The target is peptide deformylase from Candidatus Nomurabacteria bacterium.

Target sequence: MMKANTAIIQIDSKKTNPLRAIANDVKKSEFGTKELKSLVENMEMLLAKEEDGVALAAPQIAVSKRIFVISPKAYEEDAKWKPLVFINPTIKKVSRKVQEMQEGCLSVRWIYGTTERHISATIEAYDVMGNKFTFGASGLIAHIFQHETDHLDGVLFIDHGYNLEEYKSEEEYKNRKQ

Starting binder sequence: SDDDELKVEMRRIFGEPTIVIEVGDLTLINSLDFLMKDGKFDEENIEFLREILAEYGVELTVDGDELIFRKIQ

A model of the two together, with the target as the first chain:
Amino acid sequence: MMKANTAIIQIDSKKTNPLRAIANDVKKSEFGTKELKSLVENMEMLLAKEEDGVALAAPQIAVSKRIFVISPKAYEEDAKWKPLVFINPTIKKVSRKVQEMQEGCLSVRWIYGTTERHISATIEAYDVMGNKFTFGASGLIAHIFQHETDHLDGVLFIDHGYNLEEYKSEEEYKNRKQ
Amino acid sequence: SDDDELKVEMRRIFGEPTIVIEVGDLTLINSLDFLMKDGKFDEENIEFLREILAEYGVELTVDGDELIFRKIQ
């Protein structure tokens, strides 16, 4: 039975957590089950509570499974084909060119920094029913693919980000001078 | 099969002009900012797109300032 009230884990927590572990594949027999659907719904609910959150990986809620979700707010409101749930994701191809973006992480509050990631990425994944899909994107969505797939391998943006700055809150970060 | 139908359209996604391509189980959304540099198509990024599309039987041709997509089968 999954814990319905699991909080998003911080990397500086004194408790043992799976943020640095390699997450396990979701098995074929788990697709379509109430347990998997409930897990994904809980991830979506926890992400929705975070005003600044655009994506969340299962290790961030103490579940060592290869699952991440993207908030609907990462897409335009009227987009109808916006995959939100990525199970057993694999990045198939990335562009050679990279770009810099500011990053933060719901498990590394309130540190922000710059990373260099591929501008475009194509990902293959499964939905909760086990249907395979392939989705390619550039910009923010491609950045999310790379950031969240890293989480499943125990990699955080602070491992390779630069110009890292710590703030007291999201509000302080938003009010910073660029 | 009917599932292999190629659909290509231009949309504005997050305020960015974006080419949306659908064929089979593939959806590609690539902004013009990714595909172009200094008003011309970026050869590396176009080739990246061409390689992906070729796996799905779609030929991508650059004709001046236009992109032409053709389902080979």

All structures here are computed, and every effect on binding is judged from those models rather than measured.

Q: What does Y56→L do to the starting binder?

A: The mutant is expected to be a weaker binder. Y56, in the binder's first helix, only grazes target T134, yet with leucine no reliable pose emerges. So light a contact does not explain the result. The starting design remains the current lead.

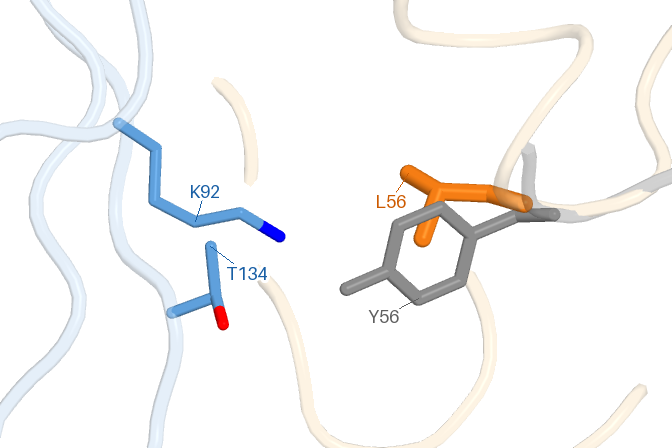
Y56→L overlaid on the earlier pose near target K92 and T134, with the old side chain gray, the new one orange and target residues blue. Dashes in these pictures mark polar contacts in a single prediction; the text goes by what most predictions agree on, which may be fewer bonds.

Q: How does T27→P fare?

A: It is predicted to destabilize the complex and is dropped. T27, in the binder's third strand, forms backbone hydrogen bonds with target T134 and G136 and rests against F135. Proline has no amide hydrogen to donate and fits strands poorly, which probably explains why the mutant cannot be placed with confidence.

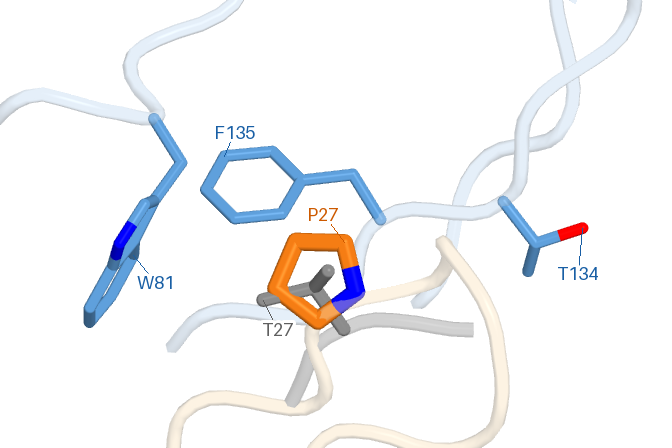
T27→P overlaid on the earlier pose beside target W81, T134 and F135.

Q: What about F14→Y + G15→F + V20→G + D25→Y?

A: A weaker binder is expected, so none is kept. In the lead, loop residue F14 packs against target A74, Y75 and E76, while G15 brushes E76. V20, in the second strand, lies on target W81, and loop residue D25 pairs with the target backbone at T134. The mutant's pose is uncertain, and no single edit can be blamed.

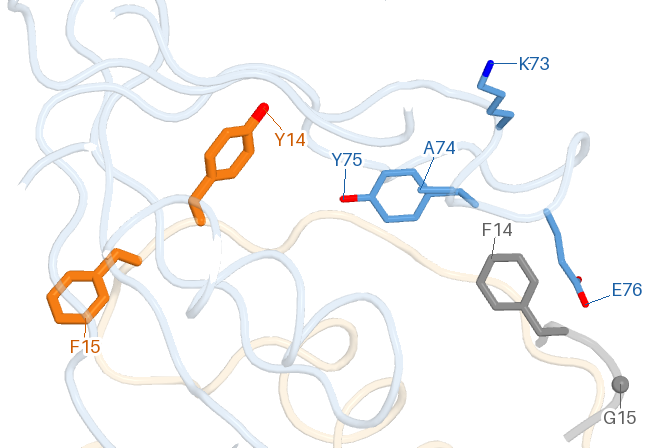
F14→Y and G15→F overlaid on the earlier pose near target K73, A74, Y75 and E76.

Q: What follows from R12→H + E44→Q?

A: The pair is predicted to destabilize the complex and is set aside. R12, in the first strand, has no consistent target contact, but E44, in the first helix, forms a salt bridge with target R96. Removing that negative charge may contribute, though both edits arrive together and no dependable pose results.

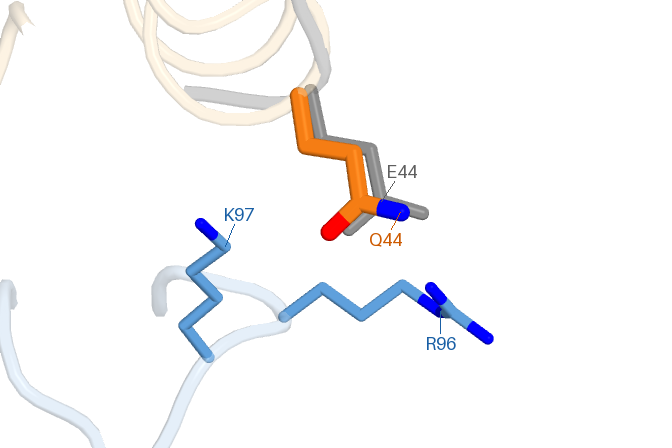
E44→Q beside target R96 and K97.

Q: And D25→I + L28→S + S31→L + F48→V?

A: This mutant is expected to be a weaker binder, leaving the lead unchanged. Binder D25 pairs with target T134, strand residue L28 covers G136, and loop residue S31 skims S138. F48, in the first helix, spreads across target K93, V94, S95 and S120. Shrinking L28 and F48 plausibly costs packing, but the edits are not separated and the new pose is unreliable.

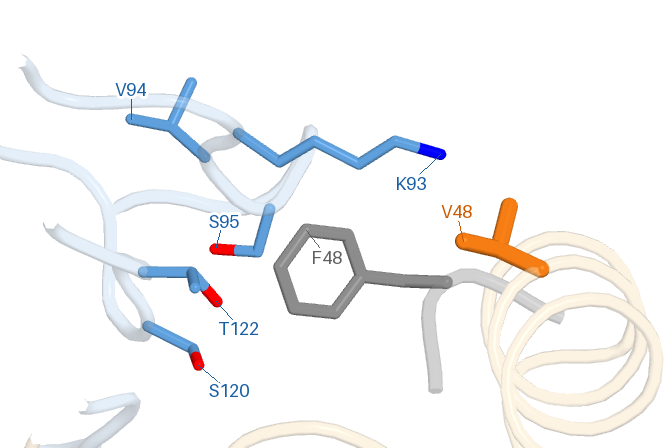
F48→V overlaid on the earlier pose against target K93, V94, S95, S120 and T122.

Q: What is the effect of E22→Y?

A: It is predicted to stabilize the complex, and the mutant becomes the current lead. This second-strand position makes only glancing contact with target W81, before and after. An aromatic ring may suit a tryptophan neighbor better than a carboxylate does, but the contacts show no clear cause.

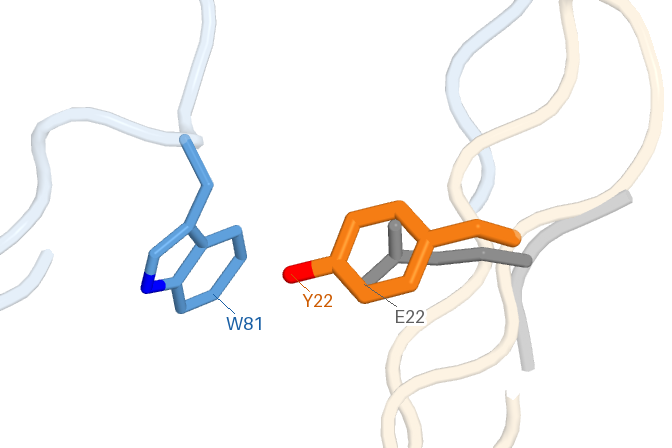
E22→Y next to target W81.

Q: How does T27→P + N30→L compare with the current lead?

A: It is expected to be a much weaker binder and is discarded. Both edits sit in the third strand, where T27 pairs with target T134 and G136, and N30 lightly touches S120 and S138. No convincing pose remains. Proline is the likely cause, given its earlier effect alone.

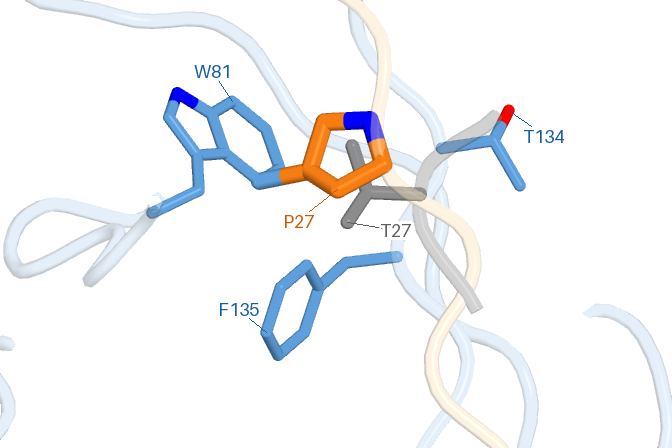
T27→P beside target W81, T134 and F135.

Q: What happens with R12→V + N30→R?

A: These edits are predicted to destabilize the complex, so the lead stands. Binder position 12 grazes target E76 with either side chain. R30 extends the faint contact with target S120 and S138 to G136 and A137 without packing firmly. Losing a positive charge near E76 could matter, but the contacts do not settle it.

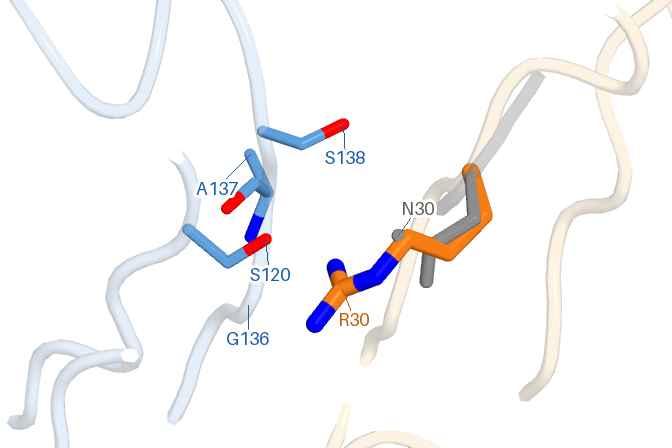
N30→R near target S120, G136, A137 and S138.

Q: Where does L26→Y leave the binder?

A: A much weaker binder is expected, and leucine stays. L26, in the third strand, packs against target T134, whereas the tyrosine mutant has no trustworthy pose. The larger ring with its polar tip may not fit where the two strands meet.

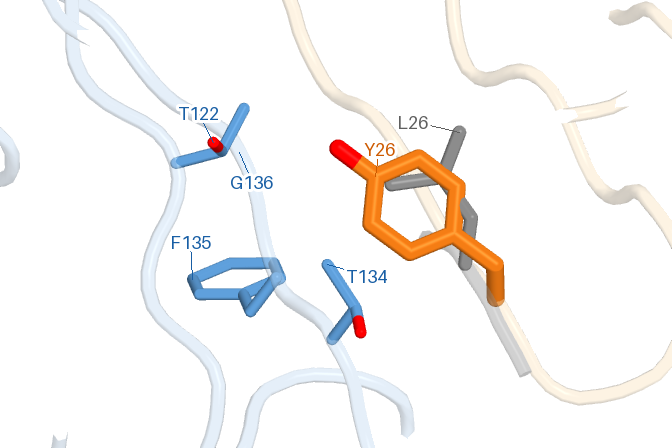
L26→Y overlaid on the earlier pose near target T122, T134, F135 and G136.

Q: What comes of D25→N + I52→V?

A: The mutant is expected to be a stronger binder and takes over as the current lead. In its loop, N25 keeps the packing on target F133 and the backbone pairing with T134, though another hydrogen bond to T134 disappears. In the first helix, V52 touches target K93 and T122 as isoleucine did. Binder F48 now also reaches target A121, perhaps because its neighbor is smaller, but neither edit is tested alone.

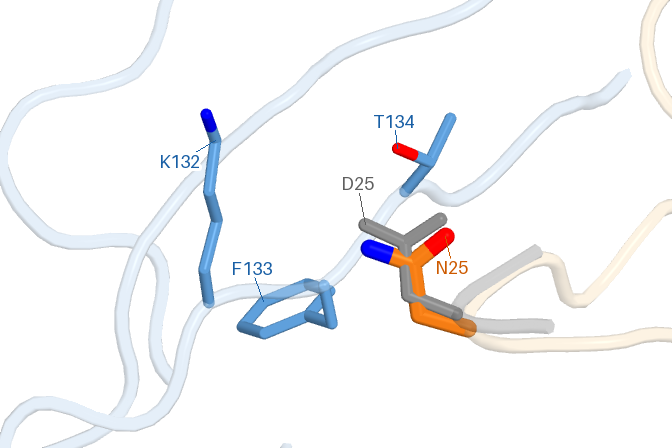
D25→N beside target K132, F133 and T134.

Q: How about K7→E + T18→R + L28→V + F34→D?

A: Together they are predicted to stabilize the complex, and all are carried forward. Position 7, in the first strand, still has no regular target contact. R18, in the second strand, newly packs against target I141, and V28 still covers G136. Loop residue 34 gives up packing on target I119, but as aspartate it hydrogen-bonds to S138 and the G139 backbone.

Elsewhere, binder R11 gains a hydrogen bond to the target W81 backbone, R12 packs against E76 and F14 reaches I70, while binder I13 and I29 lose packing on W81 and A137, respectively. The credit belongs to the set.

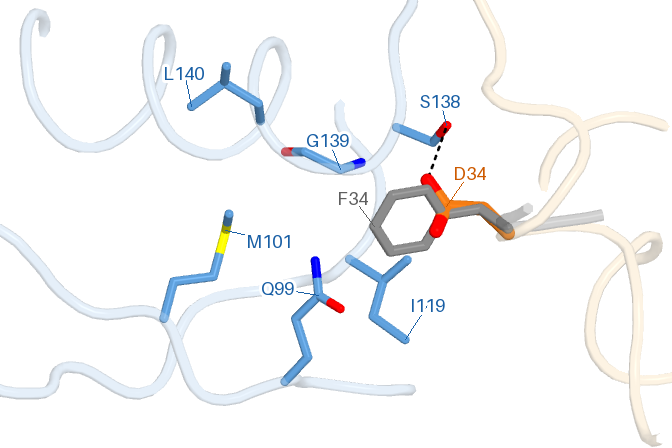
F34→D among target Q99, M101, I119, S138, G139 and L140.

Q: What does R12→H + R18→K change?

A: The mutant is expected to be a much weaker binder and is not kept. In the lead, R12 forms a salt bridge with target E76 and R18 lies against I141. Neither replacement holds a steady contact, and binder R11, I13 and F14 lose contacts with target W81, Y75 and V54, respectively. Histidine is shorter and mostly neutral, and lysine lacks arginine's flat end, so either could contribute.

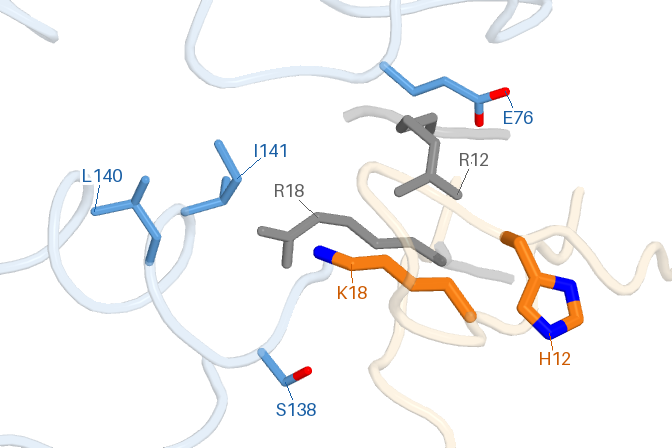
R18→K and R12→H near target E76, S138, L140 and I141.

Q: What is the outcome of F48→L?

A: It is predicted to destabilize the complex greatly, so phenylalanine stays. From the first helix, F48 covers target K93, V94, S95, S120, A121 and T122. With leucine, the binder cannot be reliably positioned. This strand surface seems to need a broad ring, consistent with the earlier mutant carrying valine here.

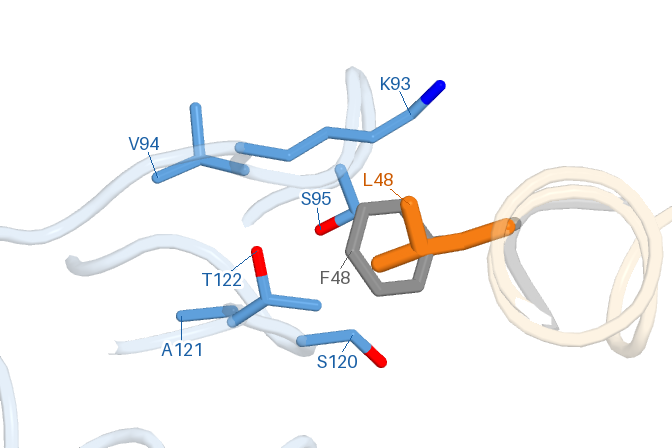
F48→L overlaid on the earlier pose against target K93, V94, S95, S120, A121 and T122.

Q: And L49→F?

A: A stronger binder is expected, making this the current lead. L49, in the first helix, has no lasting target contact, but phenylalanine reaches target S120, G136, A137 and S138. These small residues probably leave room for a ring. Binder N30 also gains a hydrogen bond to the target S138 backbone. The gain comes despite binder K37 nearing the like-charged target K97, and despite binder R11, I29 and D34 losing hydrogen bonds to the target backbone.

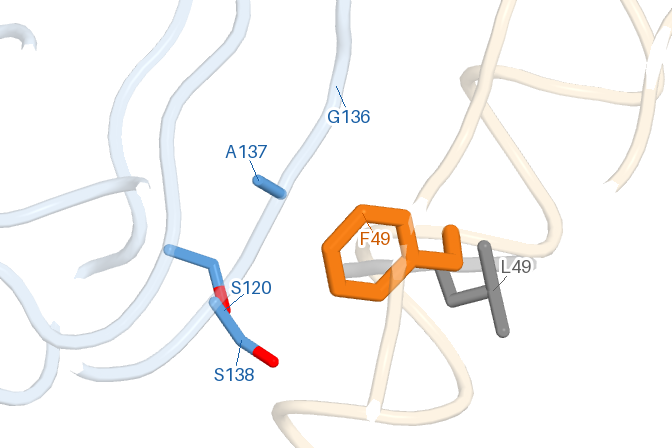
L49→F against target S120, G136, A137 and S138.

Q: What does T27→P do in this lead?

A: It is predicted to destabilize the complex severely and is rejected. Binder T27 still pairs with target T134 and G136 and packs against F135, and proline again leaves no credible pose. The added packing elsewhere apparently cannot make up for disrupted strand pairing.

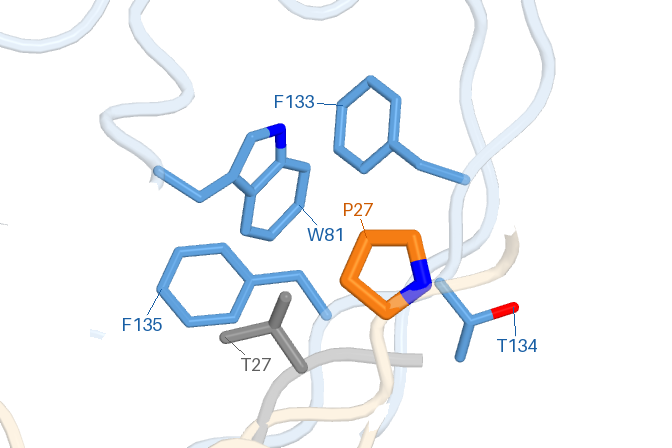
T27→P beside target W81, F133, T134 and F135.

Q: How does D34→N + E51→K turn out?

A: The mutant is expected to be a much weaker binder, and the lead holds. Loop residue D34 rests on target S138 and G139, while E51, in the first helix, forms a salt bridge with target K93. Lysine facing lysine could repel, but the mutant's pose is uncertain and D34→N may share the blame.

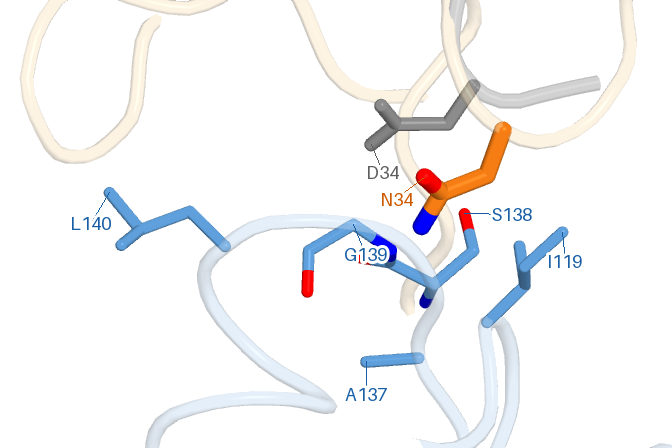
D34→N overlaid on the earlier pose near target I119, A137, S138, G139 and L140.

The best design overall carries K7→E + T18→R + E22→Y + D25→N + L28→V + F34→D + L49→F + I52→V. Its modelled interface is confident, and it is expected to be a much stronger binder than the start.

Final binder sequence: SDDDELEVEMRRIFGEPRIVIYVGNLTVINSLDDLMKDGKFDEENIEFFREVLAEYGVELTVDGDELIFRKIQ

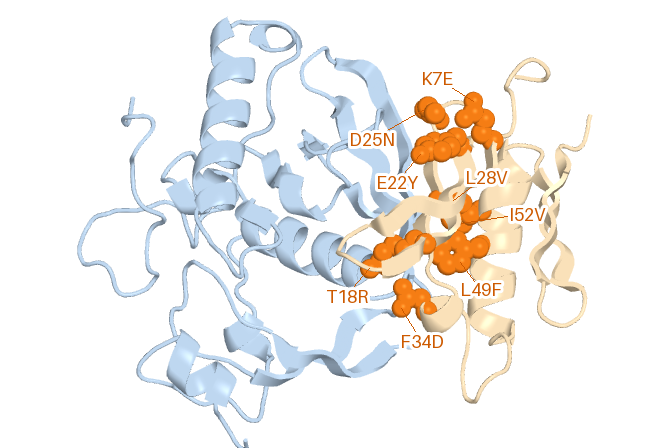
The whole final complex, with the target pale blue, the binder pale orange and side chains that differ from the start as orange spheres.

The predictions favor a binder whose residues 25 to 29 run along the target's edge strand, pairing with the backbone at T134 and G136. They favor phenylalanine at binder positions 48 and 49, covering target K93 to S95, S120 to T122 and G136 to S138. In the final model, binder F14 also sits among hydrophobic target residues, including V54, I70, L140 and I144, and binder Y22 packs against target W81.

With less certainty, since these positions change only alongside others, the predictions favor arginine at binder positions 12 and 18, by target E76 and I141, and acidic residues at 34, 44 and 51, by target S138, K97 and K93. They disfavor proline at binder position 27, tyrosine at 26, and leucine at 48 or 56.